Antibody variants against a charged helical surface of COA8

The helices that form this site on human cytochrome c oxidase assembly factor 8 (COA8) pose a problem of mixed chemistry. Basic and acidic side chains lie close together, with a few hydrophobic ones between them, and a binder has to make up for the water it strips from any charge it covers. The binder here was an antibody Fv, with a heavy chain (HC) and a light chain (LC). All structures and binding effects described below were computed, and none was measured.

Target sequence: APERGAERRDTAPSGVSRFCPPRKSCHDWIGPPDKYSNLRPVHFYIPENESPLEQKLRKLRQETQEWNQQFWANQNLTFSKEKEEFIHSRLKTKGLGLRTESGQKATLNAEEMADFYKEFLSKNFQKHMYYNRDWYKRNFAITFFMGKVALERIWNKLKQKQKKRSN

Starting design: VH: EVQLVESGGGLVQPGRSLRLSCAASGFTFLDYAMNWVRQAPGKGLEWVSGISFNSGDISYADSVQGRFTISRDNGKNSLYLQMNSLRAEDTALYFCAKDSHLYLGSGHFDVWGQGTMVTVSS VL: QSELTQPRSVSGSPGQSVTISCTGSSSNIGSLHDVHWYQQHPGKAPKLLISGNSERPSGVPDRFSGSKSGNTASLTISGLQAEDEADYYCQSYDISLEGWVFGTGTDVTVL

Numbering runs sequentially along each chain and follows no antibody scheme. Binder residues are marked HC or LC, and unmarked residues belong to the target.

In the starting model, HC Leu30, HC Asp31 and HC Phe53 gathered around target Lys56. The CDR-H3 residues HC His101, HC Leu102 and HC Tyr103 all met Glu63, while CDR-L1 lay along the stretch from Gln70 to Leu77. Each candidate was built from and compared with the working design, meaning the best one up to that point.

Predicted affinity after HC Y103R was greatly reduced. The tyrosine had rested against target Leu60 and Arg138, and its backbone had hydrogen-bonded to Glu63. With arginine there, the binder could not be placed reliably. Losing the ring and bringing a positive charge toward Arg138 were both plausible causes.

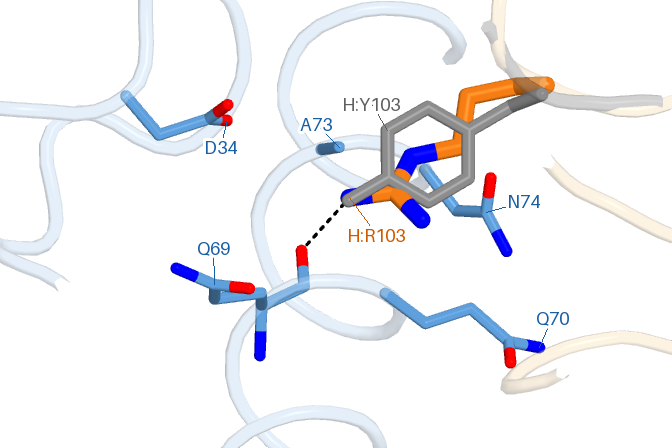
HC Y103R is shown with the old binder laid onto the new pose, the old side chain in gray, the new one in orange, and target Asp34, Gln69, Gln70, Ala73 and Asn74 in blue. Here and below, any dashes link polar atoms that lie close in one sampled model; some don't hold up in repeat predictions, and the text doesn't count them.

In terms of modelled binding, HC H101Q was a step backward from the working design. The histidine had lain against target Glu63. Neutral glutamine may have been a poorer partner for that acidic spot, but the new model was too uncertain to confirm this.

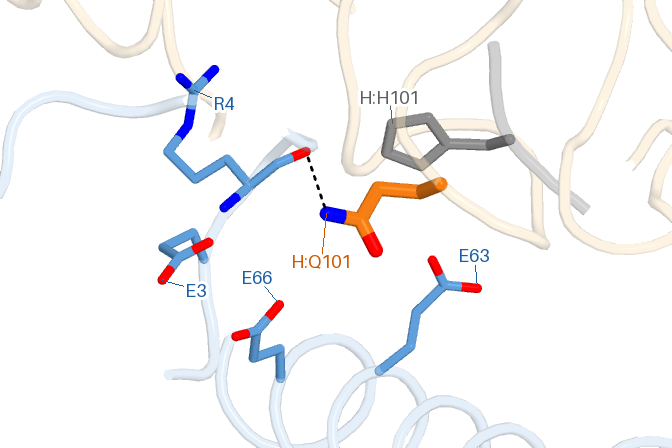
HC H101Q is shown with target Glu3, Arg4, Glu63 and Glu66.

The next candidate carried HC H101R, and computed binding improved. Arginine kept the contact with target Glu63 and added a salt bridge to Glu66, about a helical turn away. Its length and positive charge probably let it reach a carboxylate that histidine had left unpaired. This became the working design.

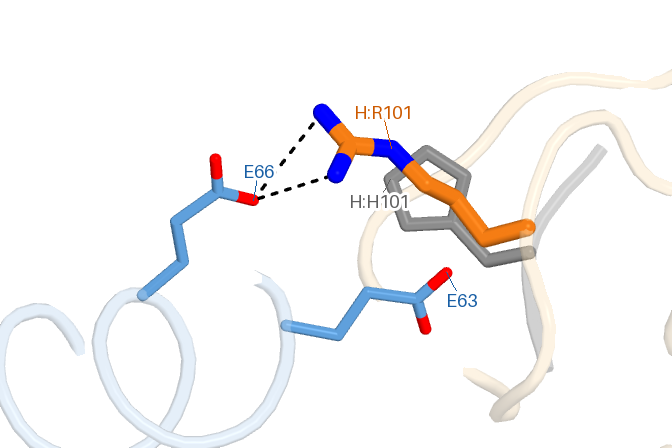
HC H101R is shown with target Glu63 and Glu66.

With HC G56Q and HC R101N together, binding was expected to stay about level. In CDR-H2, HC Gly56 had only grazed target Lys137 in the working design, whereas glutamine made a backbone hydrogen bond to it. HC Asn101 still touched Glu63 but lacked the Glu66 salt bridge, and HC Asp31 and HC Leu102 gained packing against Lys56. Gains and losses may have cancelled, although neither change was tested alone. The pair was not kept.

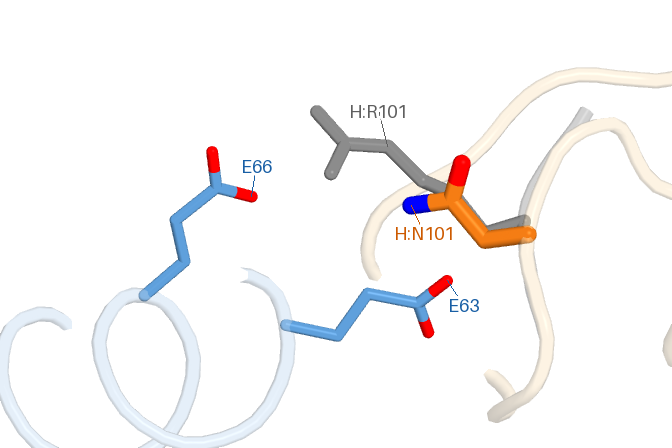
HC R101N is shown with target Glu63 and Glu66.

When HC L30Y was applied, predicted binding went up. Like the leucine before it, this CDR-H1 tyrosine leaned on target Lys56 and made a backbone hydrogen bond to it, but it also reached Phe145. The added contact between aromatic side chains was the likely source of the gain, and the change was carried forward.

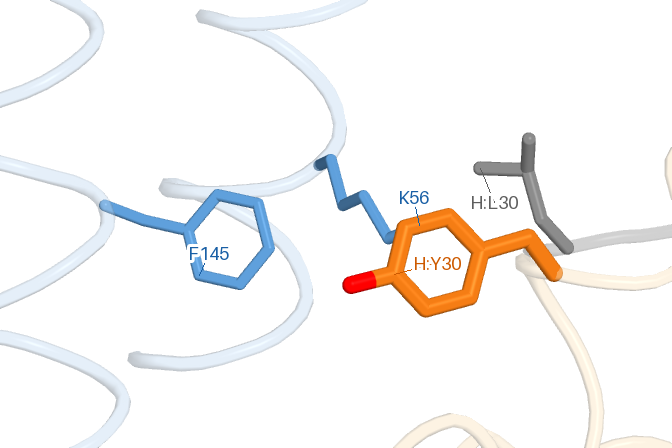
HC L30Y is shown with target Lys56 and Phe145.

Computed affinity after HC F53I fell sharply. In the working design, this CDR-H2 phenylalanine sat against target Lys56, Leu60 and Phe145. The isoleucine variant gave no trustworthy arrangement of the complex. Hydrophobic character alone was apparently not enough, perhaps because a short, branched side chain could not span those residues as the flat ring had.

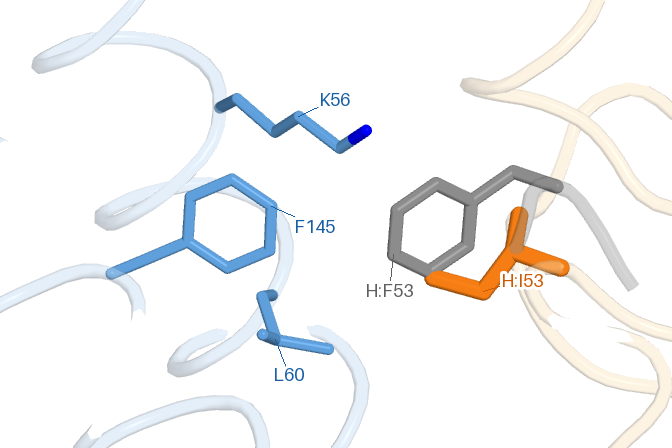
HC F53I is shown with target Lys56, Leu60 and Phe145.

For predicted binding, HC L102W was a large step backward. The leucine had fitted against target Lys59, Leu60 and Glu63, with a backbone hydrogen bond to Glu63. Tryptophan left the binder's position unresolved, so there were no dependable new contacts to compare. Its fused rings may have been too bulky for the space beside the helix.

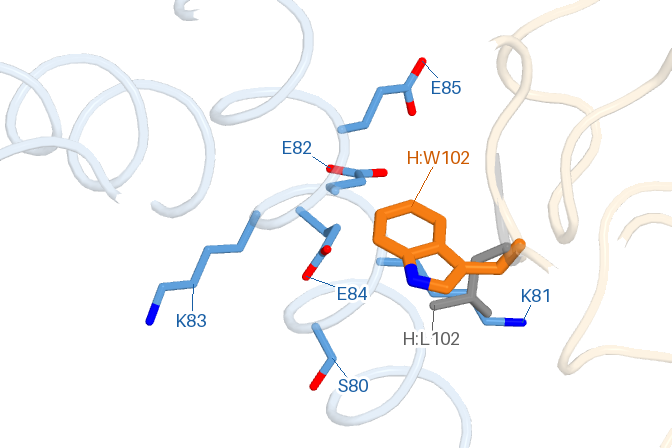
HC L102W is shown with target Ser80 through Glu85, with the old binder laid onto the new pose.

Another candidate carried HC L102Y, and modelled binding held about steady. Tyrosine preserved the leucine's contacts and extended to target Lys56, while LC Glu98 came to rest on Tyr130. However, HC Phe53 lost its packing with Lys56, as did HC Tyr103 with Leu60. The ring seemed to fit at some cost to its neighbours, and the working design kept leucine.

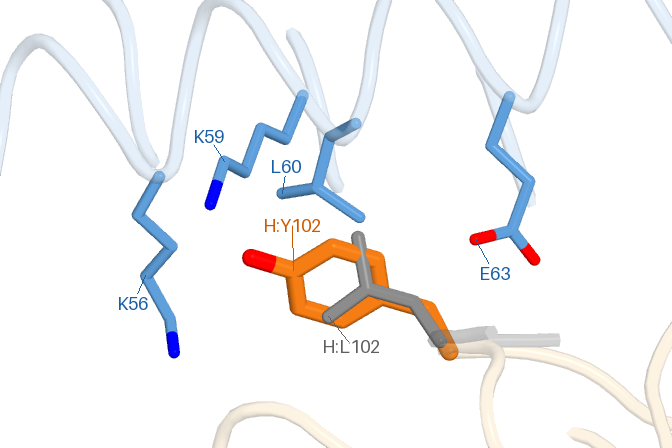
HC L102Y is shown with target Lys56, Lys59, Leu60 and Glu63.

With HC L102F in place, binding was expected to increase slightly. Phenylalanine also added target Lys56 to the leucine's contacts, but without the losses seen with tyrosine. In CDR-L3, LC Glu98 gained both packing against Tyr130 and a salt bridge to Arg133. A single ring without a hydroxyl appeared to suit this space best, by a small margin. The change entered the working design.

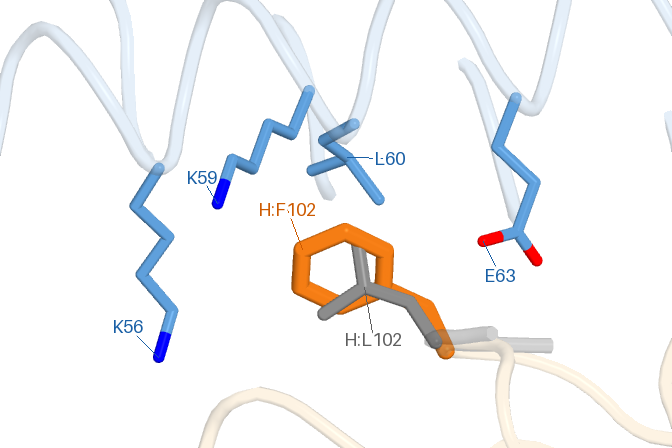
HC L102F is shown with target Lys56, Lys59, Leu60 and Glu63.

When HC F102L and HC Y103E were applied together, predicted binding went down. The restored leucine no longer reached target Lys56. The glutamate kept the backbone hydrogen bond to Glu63 and touched Arg138, but formed no salt bridge with it and lost Leu60. Elsewhere, HC Tyr30 parted from Phe145, and backbone hydrogen bonds to Lys137 and Gln70 disappeared. New contacts, including a salt bridge from HC Asp31 to Lys59, did not compensate. Since leucine and phenylalanine had differed only slightly, the glutamate probably contributed to the decline. Neither change was kept.

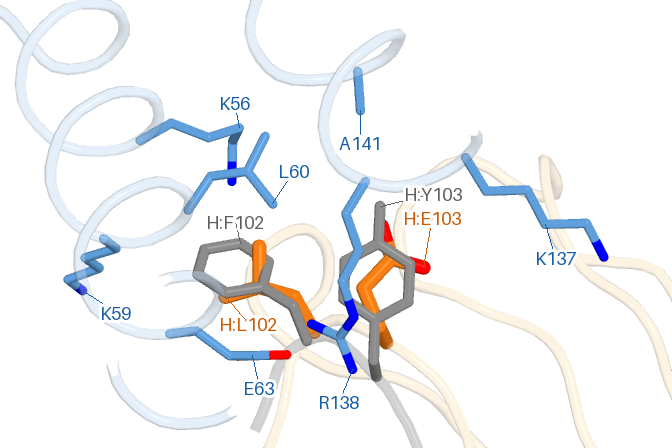
HC F102L and HC Y103E are shown with target Lys56, Lys59, Leu60, Glu63, Lys137, Arg138 and Ala141.

Predicted affinity after HC Y103W and LC S31D improved. Tryptophan gave up the tyrosine's contact with target Leu60 but covered Lys137 and Ala141 as well as Arg138, and the backbone hydrogen bond to Glu63 remained. A broad indole is generally a good partner for long basic side chains. In CDR-L1, the serine had only brushed Asn74, whereas aspartate formed a salt bridge with Lys127. LC Ile95 also gained contact with Tyr130, while LC Leu32 lost a backbone hydrogen bond to Gln70. Either change or both could have supplied the benefit, and both were carried forward.

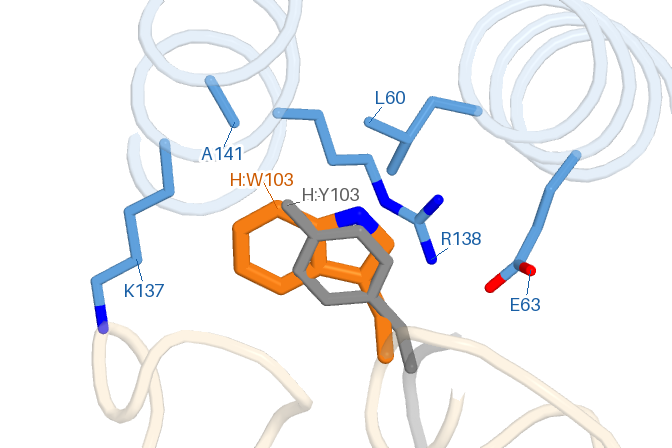
HC Y103W is shown with target Leu60, Glu63, Lys137, Arg138 and Ala141.

In terms of computed binding, HC W103V with LC E98W was a major setback. The complex could not be modelled with confidence. Valine was probably too small to cover target Lys137, Arg138 and Ala141 as HC Trp103 had, and a neutral tryptophan could not replace the salt bridge from LC Glu98 to Arg133. The damage could not be assigned to either change alone.

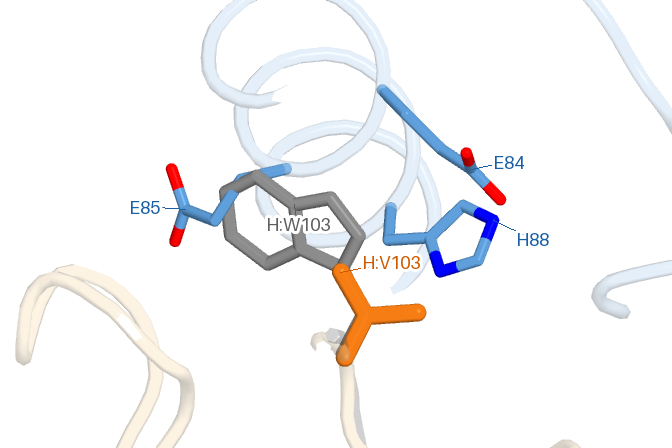
HC W103V is shown with target Glu84, Glu85 and His88, with the old binder laid onto the new pose.

A further candidate combined HC R101K with LC E98F, and predicted binding held roughly level. Lysine reproduced arginine's contact with target Glu63 and its salt bridge to Glu66. LC Phe98 stayed against Tyr130 without the salt bridge to Arg133, which paired with HC Asp57 instead. CDR-L1 gained hydrogen bonds to Asn74 and Gln70, and LC Ile95 lost Tyr130. Keeping partners for both target charges may explain the even result. The working design stayed as it was.

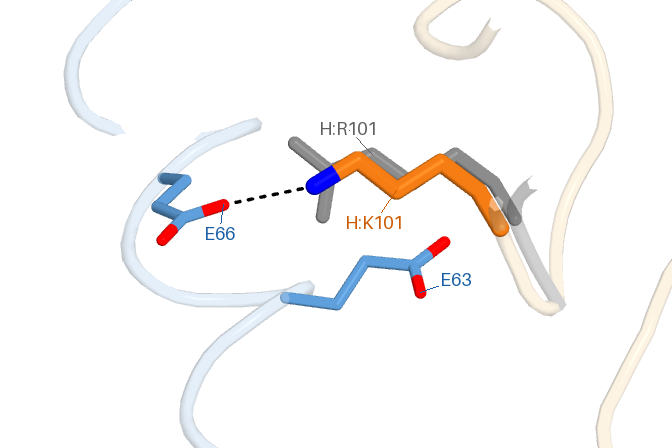
HC R101K is shown with target Glu63 and Glu66.

With HC R101Y, binding was expected to decrease steeply, and no reliable binding geometry emerged. Tyrosine could not supply the charge that had paired arginine with target Glu66. Neutral asparagine had been tolerated here, though alongside another change, so the bulky ring may also have fitted badly beside Glu63. Arginine was retained.

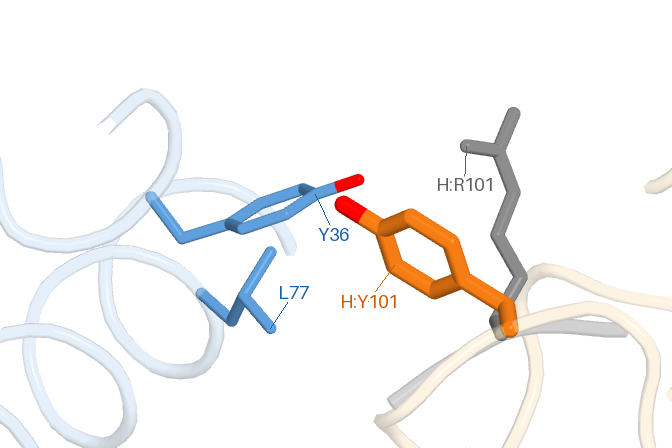
HC R101Y is shown with target Tyr36 and Leu77, with the old binder laid onto the new pose.

The best design overall carried HC L30Y, HC H101R, HC L102F, HC Y103W and LC S31D. It was predicted to bind far better than the starting design, and its interface was modelled with confidence.

Final design: VH: EVQLVESGGGLVQPGRSLRLSCAASGFTFYDYAMNWVRQAPGKGLEWVSGISFNSGDISYADSVQGRFTISRDNGKNSLYLQMNSLRAEDTALYFCAKDSRFWLGSGHFDVWGQGTMVTVSS VL: QSELTQPRSVSGSPGQSVTISCTGSSSNIGDLHDVHWYQQHPGKAPKLLISGNSERPSGVPDRFSGSKSGNTASLTISGLQAEDEADYYCQSYDISLEGWVFGTGTDVTVL

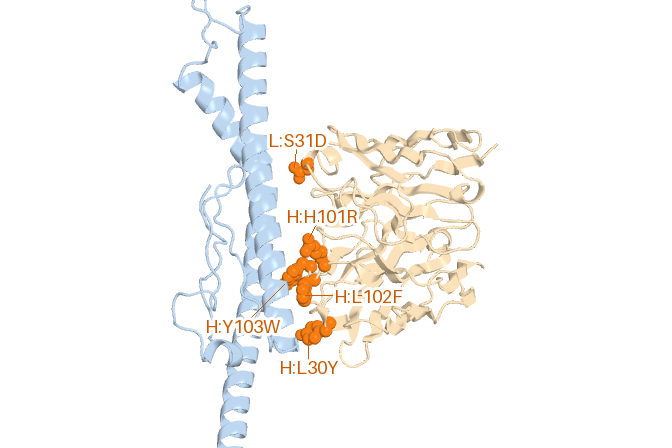
The whole final complex is shown with the target in pale blue, the binder in pale orange, and the side chains that differ from the start as orange spheres.

Taken together, the predictions favored aromatic packing supported by matched charges. Tyrosine at HC 30 and phenylalanine at HC 53 together covered target Lys56, Leu60 and Phe145. In CDR-H3, the preference at HC 101 was a long, positive side chain reaching Glu66, meaning arginine or possibly lysine. HC 102 slightly favored phenylalanine over leucine or tyrosine, HC 103 did best with a large aromatic against Arg138, and both held Glu63 through backbone hydrogen bonds. Acidic residues at LC 31 and LC 98 paired with Lys127 and Arg133, although neither was tested alone and the latter appeared replaceable. The predictions argued against giving up the ring at HC 53 or HC 103, putting a charge at HC 103, enlarging HC 102 to tryptophan, or placing glutamine or tyrosine at HC 101.